# Designing a minibinder against a Ligilactobacillus ImmA/IrrE metallo-endopeptidase

The target is an ImmA/IrrE family metallo-endopeptidase from Ligilactobacillus.

Target sequence: MNFLNGLVNQIKVDVFYYSPMPVKGLYLPSYNVIFIDSSLNDNEQEQVLRHELLHCIEHRHSIGLYTATEAERLKMEAEANDFMLRETLMDYVTTNNIDVSEINPVVFLETQGLSLNFEARIKDIIKKEAGIQ

Starting binder: MTPAEETVEKLRAFVRRVKADSDSSDHDYEQADRLEDALDKYKSGEMSEKAFLFIVQDILQKFYESGSSRYDELLDILQ

Here is the predicted structure of the unmutated complex.
């Protein structure tokens, strides 16, 4: 949300919502434009925007254009990691019909082939999901 | 030349390739005509960049819907 909107404004990429689209999101680096499929729900649109903004940041870095600070880039990467961890966790829970509150974070990470550096983050995500049930 | 100007030149070359290719379908030729018209209006200032890009995206969608091999070719130019 606010971090993503702040980053969009800082790097001045134009975001357009349009439908139909052949893909969920499309980054056009020559025009500094992102198209997002307007038929997606709000959560999906946000996740598509995160993905395309990472492409935009990577492109700007590759051509030597540094408009985002390292702190902002790391914050965005952290948000993307949290999203990936949550999606992986909920897919695992659903597929195996498990109580999310009973998941051991270290065992989960090892089972999914994920870095143990994520232990603190996955613990927080499990706690949050267990409270929402 | 700016990246946007380079892309315009690539898009014009793309239009020429589609129109010159004897294997181009009527649909592909029609979309190339749309793109050429949009390019002309964009360069003259008659059409805004936003309006131009919406037309380009719609053309990309039309190639996708028809299963045209031009979808990948156009997408590569834009990215």

Nothing here is measured in a lab: every structure and every effect on binding is a computed prediction.

## A4H+F54W+Y64L

In the starting binder, our first baseline, A4 rests against target Y31, F54 against target F16, Y18 and F35, and Y64 against target P22. Together, these changes are predicted to hurt binding badly, so they are dropped. The variant has no reliable pose. Tryptophan may be too bulky for the target's aromatic cluster, but any of the changes could be responsible.

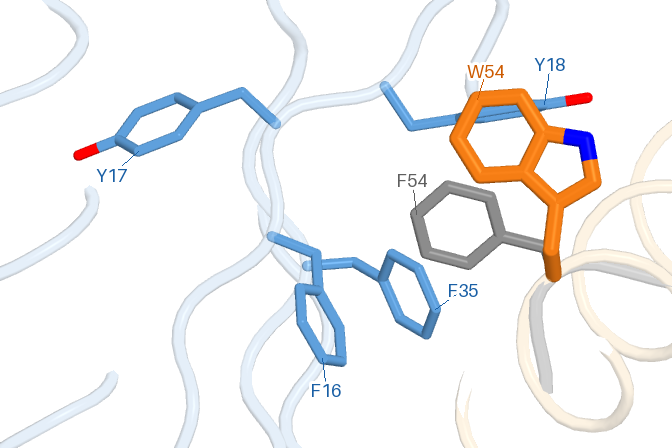
F54W near target F16, Y18 and F35, overlaid on the baseline pose, with the old side chain gray, the new one orange and target residues blue. Here and below, any dashes link polar atoms that lie close in one sampled model; a bond that most other predictions lack is treated as absent in the text.

## P3V

P3, early in the binder's first helix, touches target S30. The P3V variant should bind less tightly than the baseline, so proline stays. The new contacts are uncertain. Proline often suits the first turn of a helix, and its rigidity may help position this one.

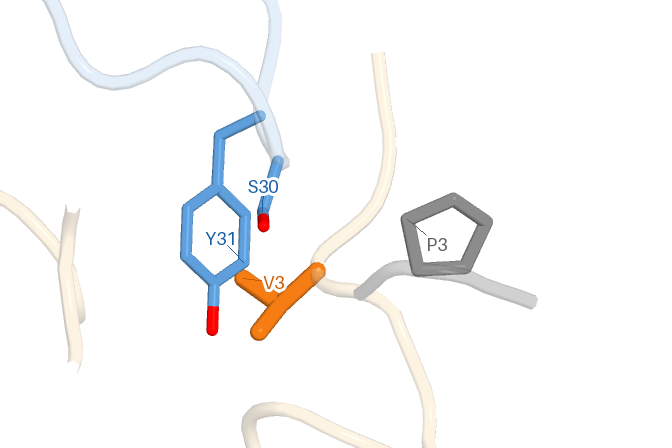
P3V near target S30 and Y31, overlaid on the baseline pose.

## K50W

K50, on binder helix 3, lies against target F16. Introduced into the binder, K50W gives a predicted affinity that is severely compromised, and it is discarded. No dependable pose emerges. A rigid indole may not fit where a slender, flexible lysine does.

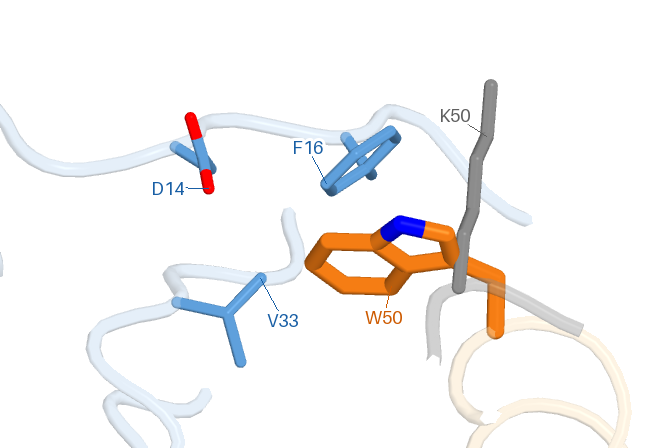
K50W with target D14, F16 and V33.

## Y42F+L53E+Q57H

Binder Y42, on helix 2, grazes target Y31. On helix 3, L53 sits against target Y31, V33 and F35, and Q57 against target Y18 and F35. With these changes present, the binder's hold is expected to loosen greatly, so none is kept. The pose is uncertain. Putting a glutamate on a hydrophobic patch is the likeliest cause, though this variant does not isolate it.

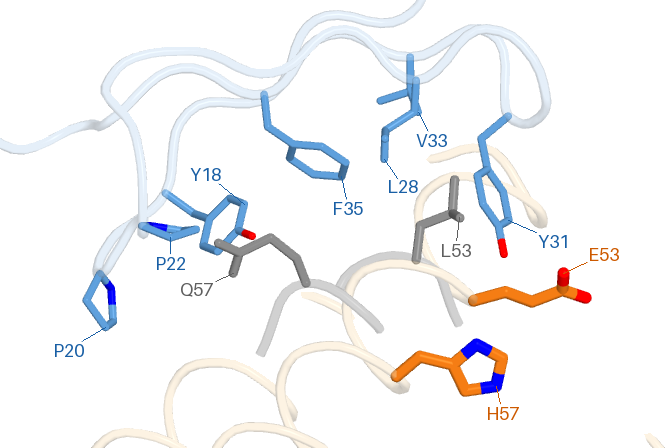
L53E and Q57H with target Y18, Y31, V33 and F35.

## F54H

Binder F54 nestles among target F16, Y18 and F35. The F54H variant's modelled grip is looser than before, and phenylalanine stays. There is no trustworthy pose to inspect, but a smaller, more polar ring probably covers these aromatic side chains less well.

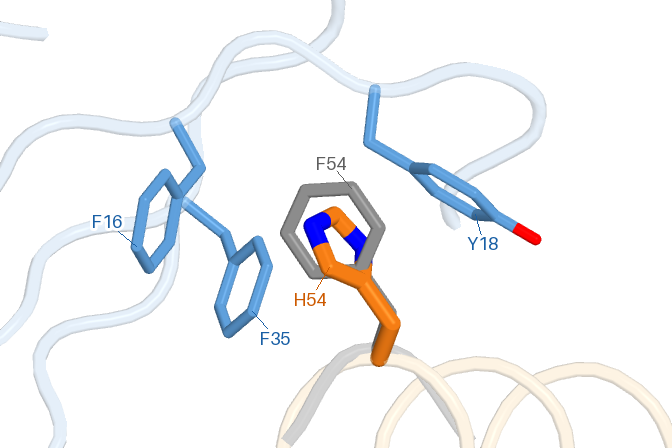
F54H with target F16, Y18 and F35.

## Q57F

Binder Q57 lies across target Y18 and F35. With Q57F, predicted binding goes down, so the baseline stands. The new ring cannot be placed with confidence. Aromatic neighbors do not guarantee room for another ring, and this one may be too large.

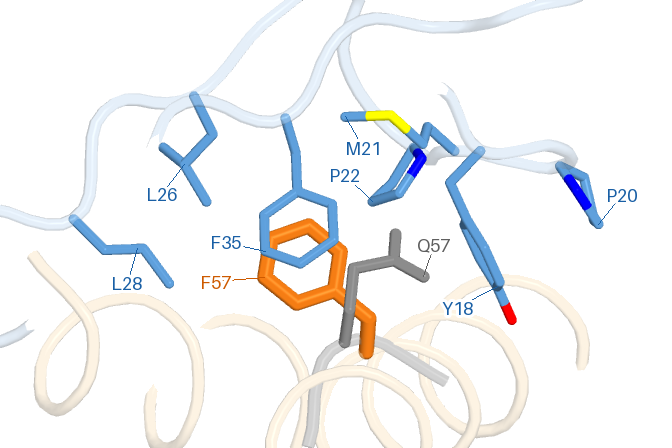
Q57F with target Y18, M21 and F35.

## Y42F+Y64F+E65K

Binder Y64 leans on target P22, while Y42 and E65 only brush target Y31 and P20, respectively. The combination is predicted to hurt binding and is set aside. It removes two hydroxyls and reverses a charge, and without a reliable pose the cause remains open.

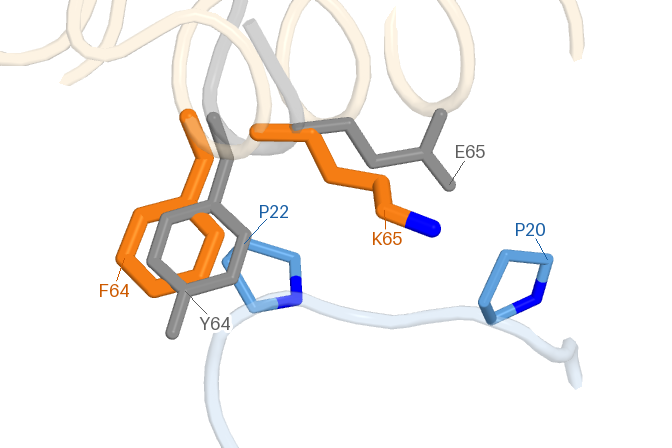
Y64F and E65K with target P20 and P22.

## K50M

Binder K50 rests on the ring of target F16. The K50M variant should bind less tightly than the baseline, so lysine stays. Its contacts are unresolved. Methionine is similarly long and flexible but neutral, which suggests that lysine's charge contributes. Tryptophan's larger penalty could reflect added bulk as well.

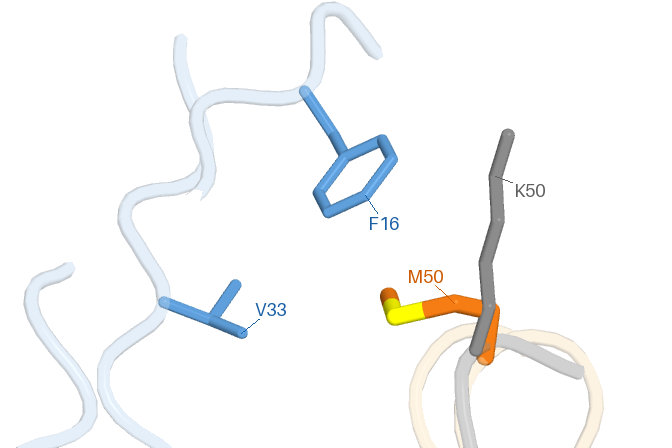
K50M with target F16 and V33.

## D58S

D58, on binder helix 3, forms a hydrogen bond with target Y18. D58S gives a computed affinity that is compromised, and it is not kept. The pose is unclear. Serine may be too short to reach the tyrosine, or the cost may come from losing the charge.

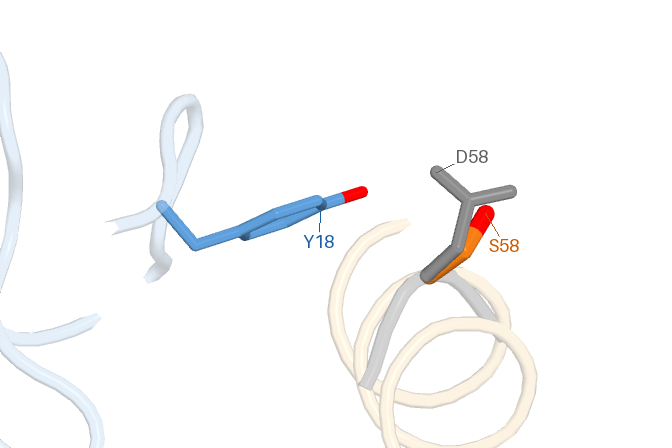
D58S with target Y18.

## L53D

Binder L53 covers the patch formed by target Y31, V33 and F35. Provided L53D is present, the binder's hold is predicted to loosen sharply, so leucine stays. No convincing pose remains. Burying a carboxylate strips away its water with little in return, a likely problem for the earlier glutamate too.

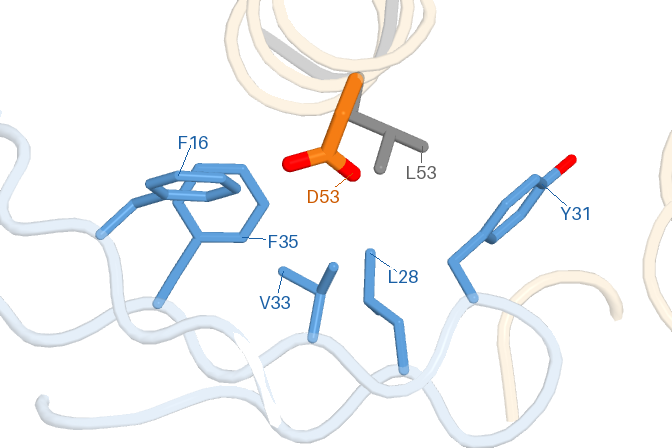
L53D near target Y31, V33 and F35, overlaid on the baseline pose.

## L53A

This change trims the same binder leucine, which meets target Y31, V33 and F35, to a methyl group. The variant's predicted grip is looser than before, and it is dropped. Although the pose is uncertain, the milder penalty compared with aspartate suggests two separate costs: losing hydrophobic contact and burying charge.

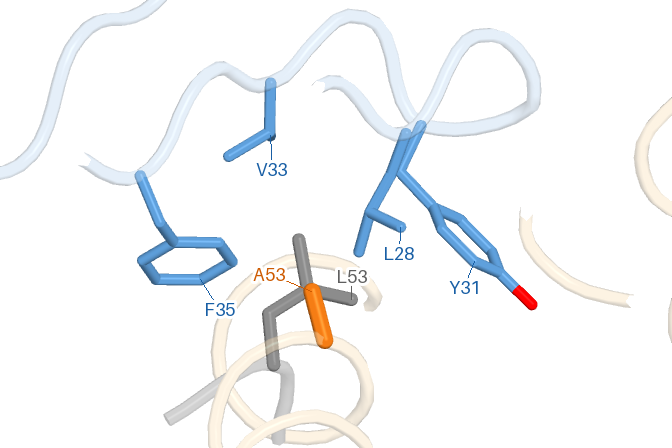
L53A with target L28, Y31, V33 and F35.

## E49Q

E49, near the start of binder helix 3, sits against target Y31. With E49Q, predicted binding goes up, and this variant becomes the baseline. Q49 touches the same tyrosine, so the contacts alone do not explain the gain. A neutral amide of nearly the same shape may be easier to shelter beside the ring than a carboxylate.

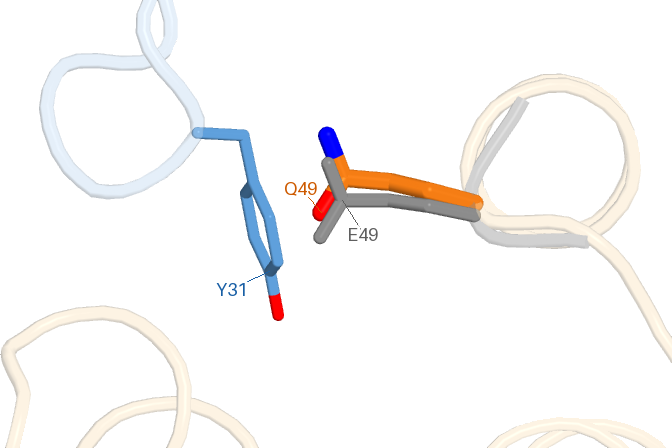
E49Q with target Y31.

## Q49V+L53F+L60I

Binder Q49 contacts target Y31, L53 contacts target Y31, V33 and F35, and L60 skims target P22 and L26. These changes are predicted to hurt binding severely, leaving the E49Q baseline in place. The variant has no dependable pose. Phenylalanine may overfill the leucine's site, or two new beta-branched residues may weaken helix 3, but the effects cannot be separated.

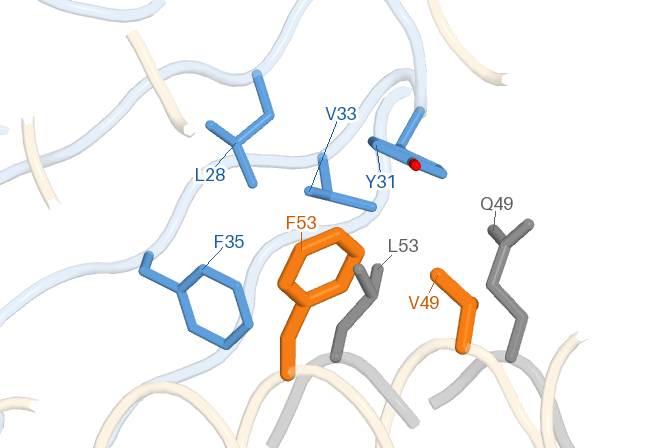
L53F and Q49V with target L28, Y31, V33 and F35.

## A4Q+Y64L+Y71I

Binder A4 touches target Y31, while Y64 and helix 4's Y71 both meet target P22. This variant should bind far less tightly than the baseline and is discarded. Its contacts are uncertain. Aromatic rings stack well on proline, so removing both is a plausible cause, although glutamine could also crowd position 4.

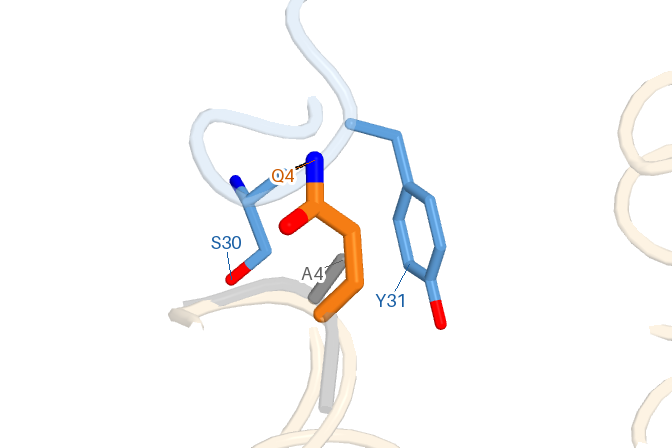
A4Q with target S30 and Y31.

## A4N+Q49I+Q57L

Binder A4 and Q49 both touch target Y31, and Q57 touches target Y18 and F35. Introduced together, the changes give a predicted affinity that is about conserved, so the baseline stays.

All three new residues keep those contacts, and N4 adds a hydrogen bond to target Y31. Meanwhile, binder D58 loses its bond to target Y18. Gains and losses may cancel, or each may matter little.

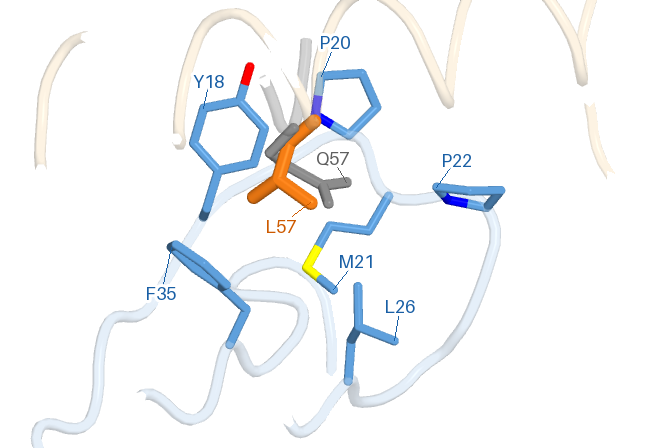
Q57L with target Y18, M21 and F35.

## L11A

L11, on binder helix 1, makes only glancing contact with target Y31. With L11A present, the binder's hold is expected to stay about the same, and the change is not carried forward. A11 has no consistent target contact, but binder F52 now settles against target Y31 and L75 against target L26. Extra contacts need not mean tighter predicted binding.

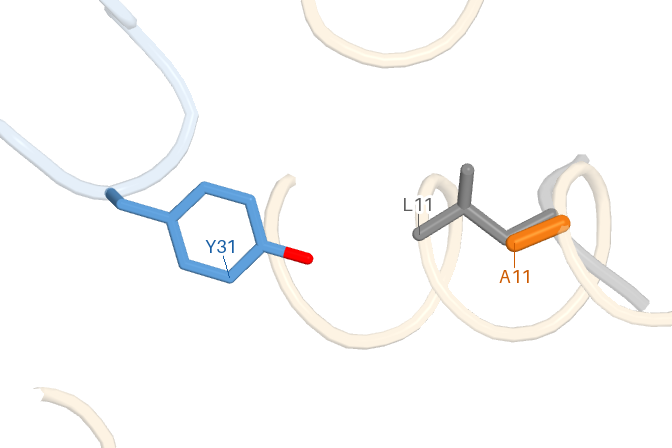
L11A with target Y31.

## A20S+F52Y+S69P

Binder F52, on helix 3, just reaches target Y31, while A20 on helix 1 and S69 on helix 4 have no lasting contact with the target. The variant's modelled grip is tighter than before, and all three changes join the baseline.

Y52 now lies against target Y31 and hydrogen bonds to it, while S20 and P69 remain off the interface. Binder Q57 picks up target M21 and L75 picks up target L26. The bond from binder D58 to target Y18 disappears, so it seems dispensable here. The new hydroxyl is the most direct explanation for the gain, but the other changes could help by adjusting the helices.

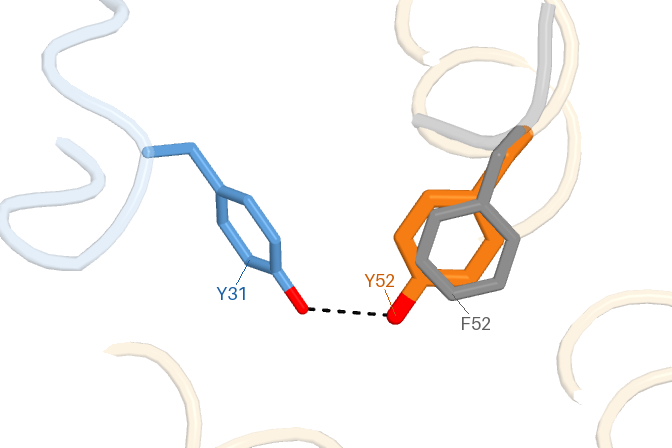
F52Y with target Y31.

## Y71F

Binder Y71 rests against target P22. With Y71F, predicted binding goes down, so tyrosine stays. F71 still meets that proline and binder L60 joins it, but the contacts from Q57 to target M21 and from L75 to target L26 are lost. The hydroxyl may help seat helix 4, even without a hydrogen bond to the target.

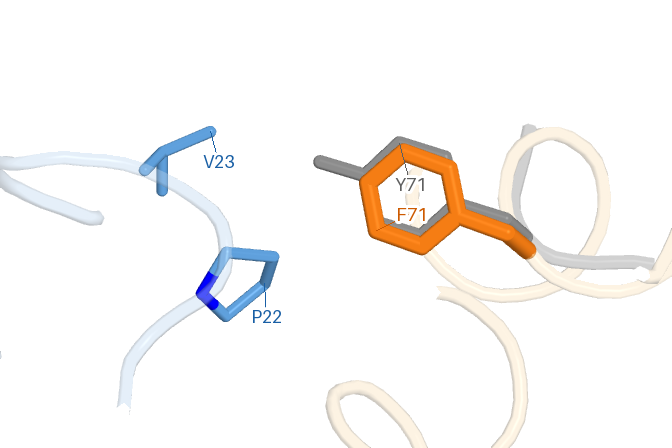
Y71F with target P22 and V23.

## Q57I

In the baseline, binder Q57 touches target Y18, M21 and F35. Q57I is predicted to help binding and is kept.

I57 retains target Y18 and F35 but gives up M21, while binder L60 closes onto target P22. A compact aliphatic side chain probably suits the two rings better than a polar amide, without phenylalanine's bulk. Leucine brought no net gain earlier, but it came with other changes on a different baseline, so the two cannot be compared directly.

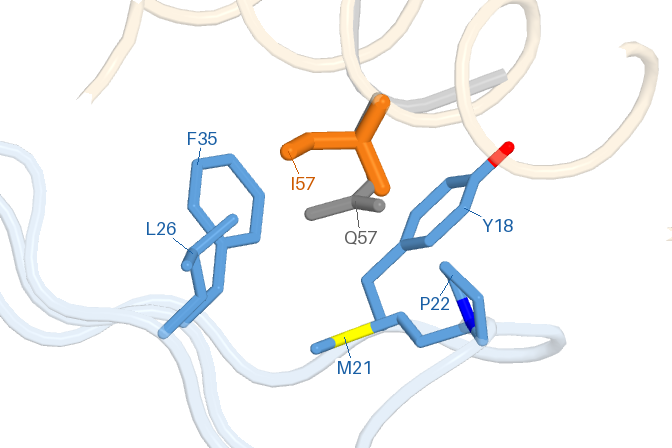
Q57I with target Y18, M21, P22 and F35.

## A20S+E49Q+F52Y+Q57I+S69P

The best design overall carries these five changes. It is predicted to bind far better than the starting binder, with a confidently modelled interface.

Final binder: MTPAEETVEKLRAFVRRVKSDSDSSDHDYEQADRLEDALDKYKSGEMSQKAYLFIVIDILQKFYESGSPRYDELLDILQ

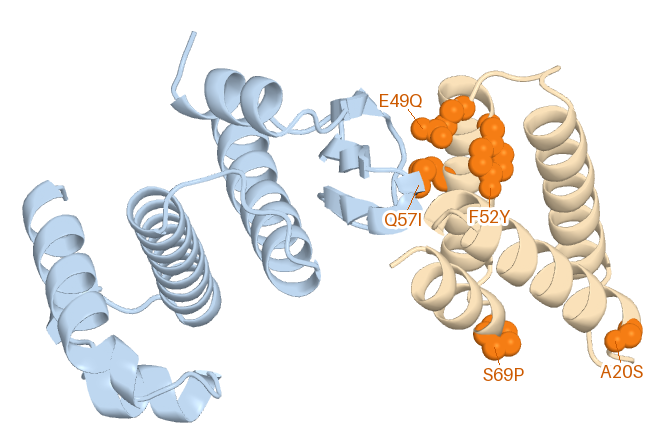
The final complex, with the target pale blue, the binder pale orange and side chains that differ from the start as orange spheres.

## What this target wants from a binder

The predictions favor a binder whose helix 3 lays well-sized hydrophobic side chains across the target's aromatic surface. That means leucine at 53 for target Y31, V33 and F35, phenylalanine at 54 for target F16, Y18 and F35, and isoleucine at 57 for target Y18 and F35.

Around target Y31, they favor neutral glutamine over glutamate at binder position 49, and probably a hydrogen-bonding tyrosine at 52, whose benefit is seen only alongside S20 and P69. At the edges, they support keeping binder P3 by target S30, K50 on target F16 and Y71 on target P22. Binder Y64 also meets that proline, though it is never changed alone. Aspartate fares better than serine at binder position 58, even though its hydrogen bond is absent from the final model.

Above all, the predictions argue against a negative charge at binder position 53 or tryptophan at 50. They also disfavor alanine at 53, methionine at 50, a polar ring at 54, phenylalanine at 57 and loss of the hydroxyl at 71. Fit appears to matter more on this surface than simply adding hydrophobic bulk.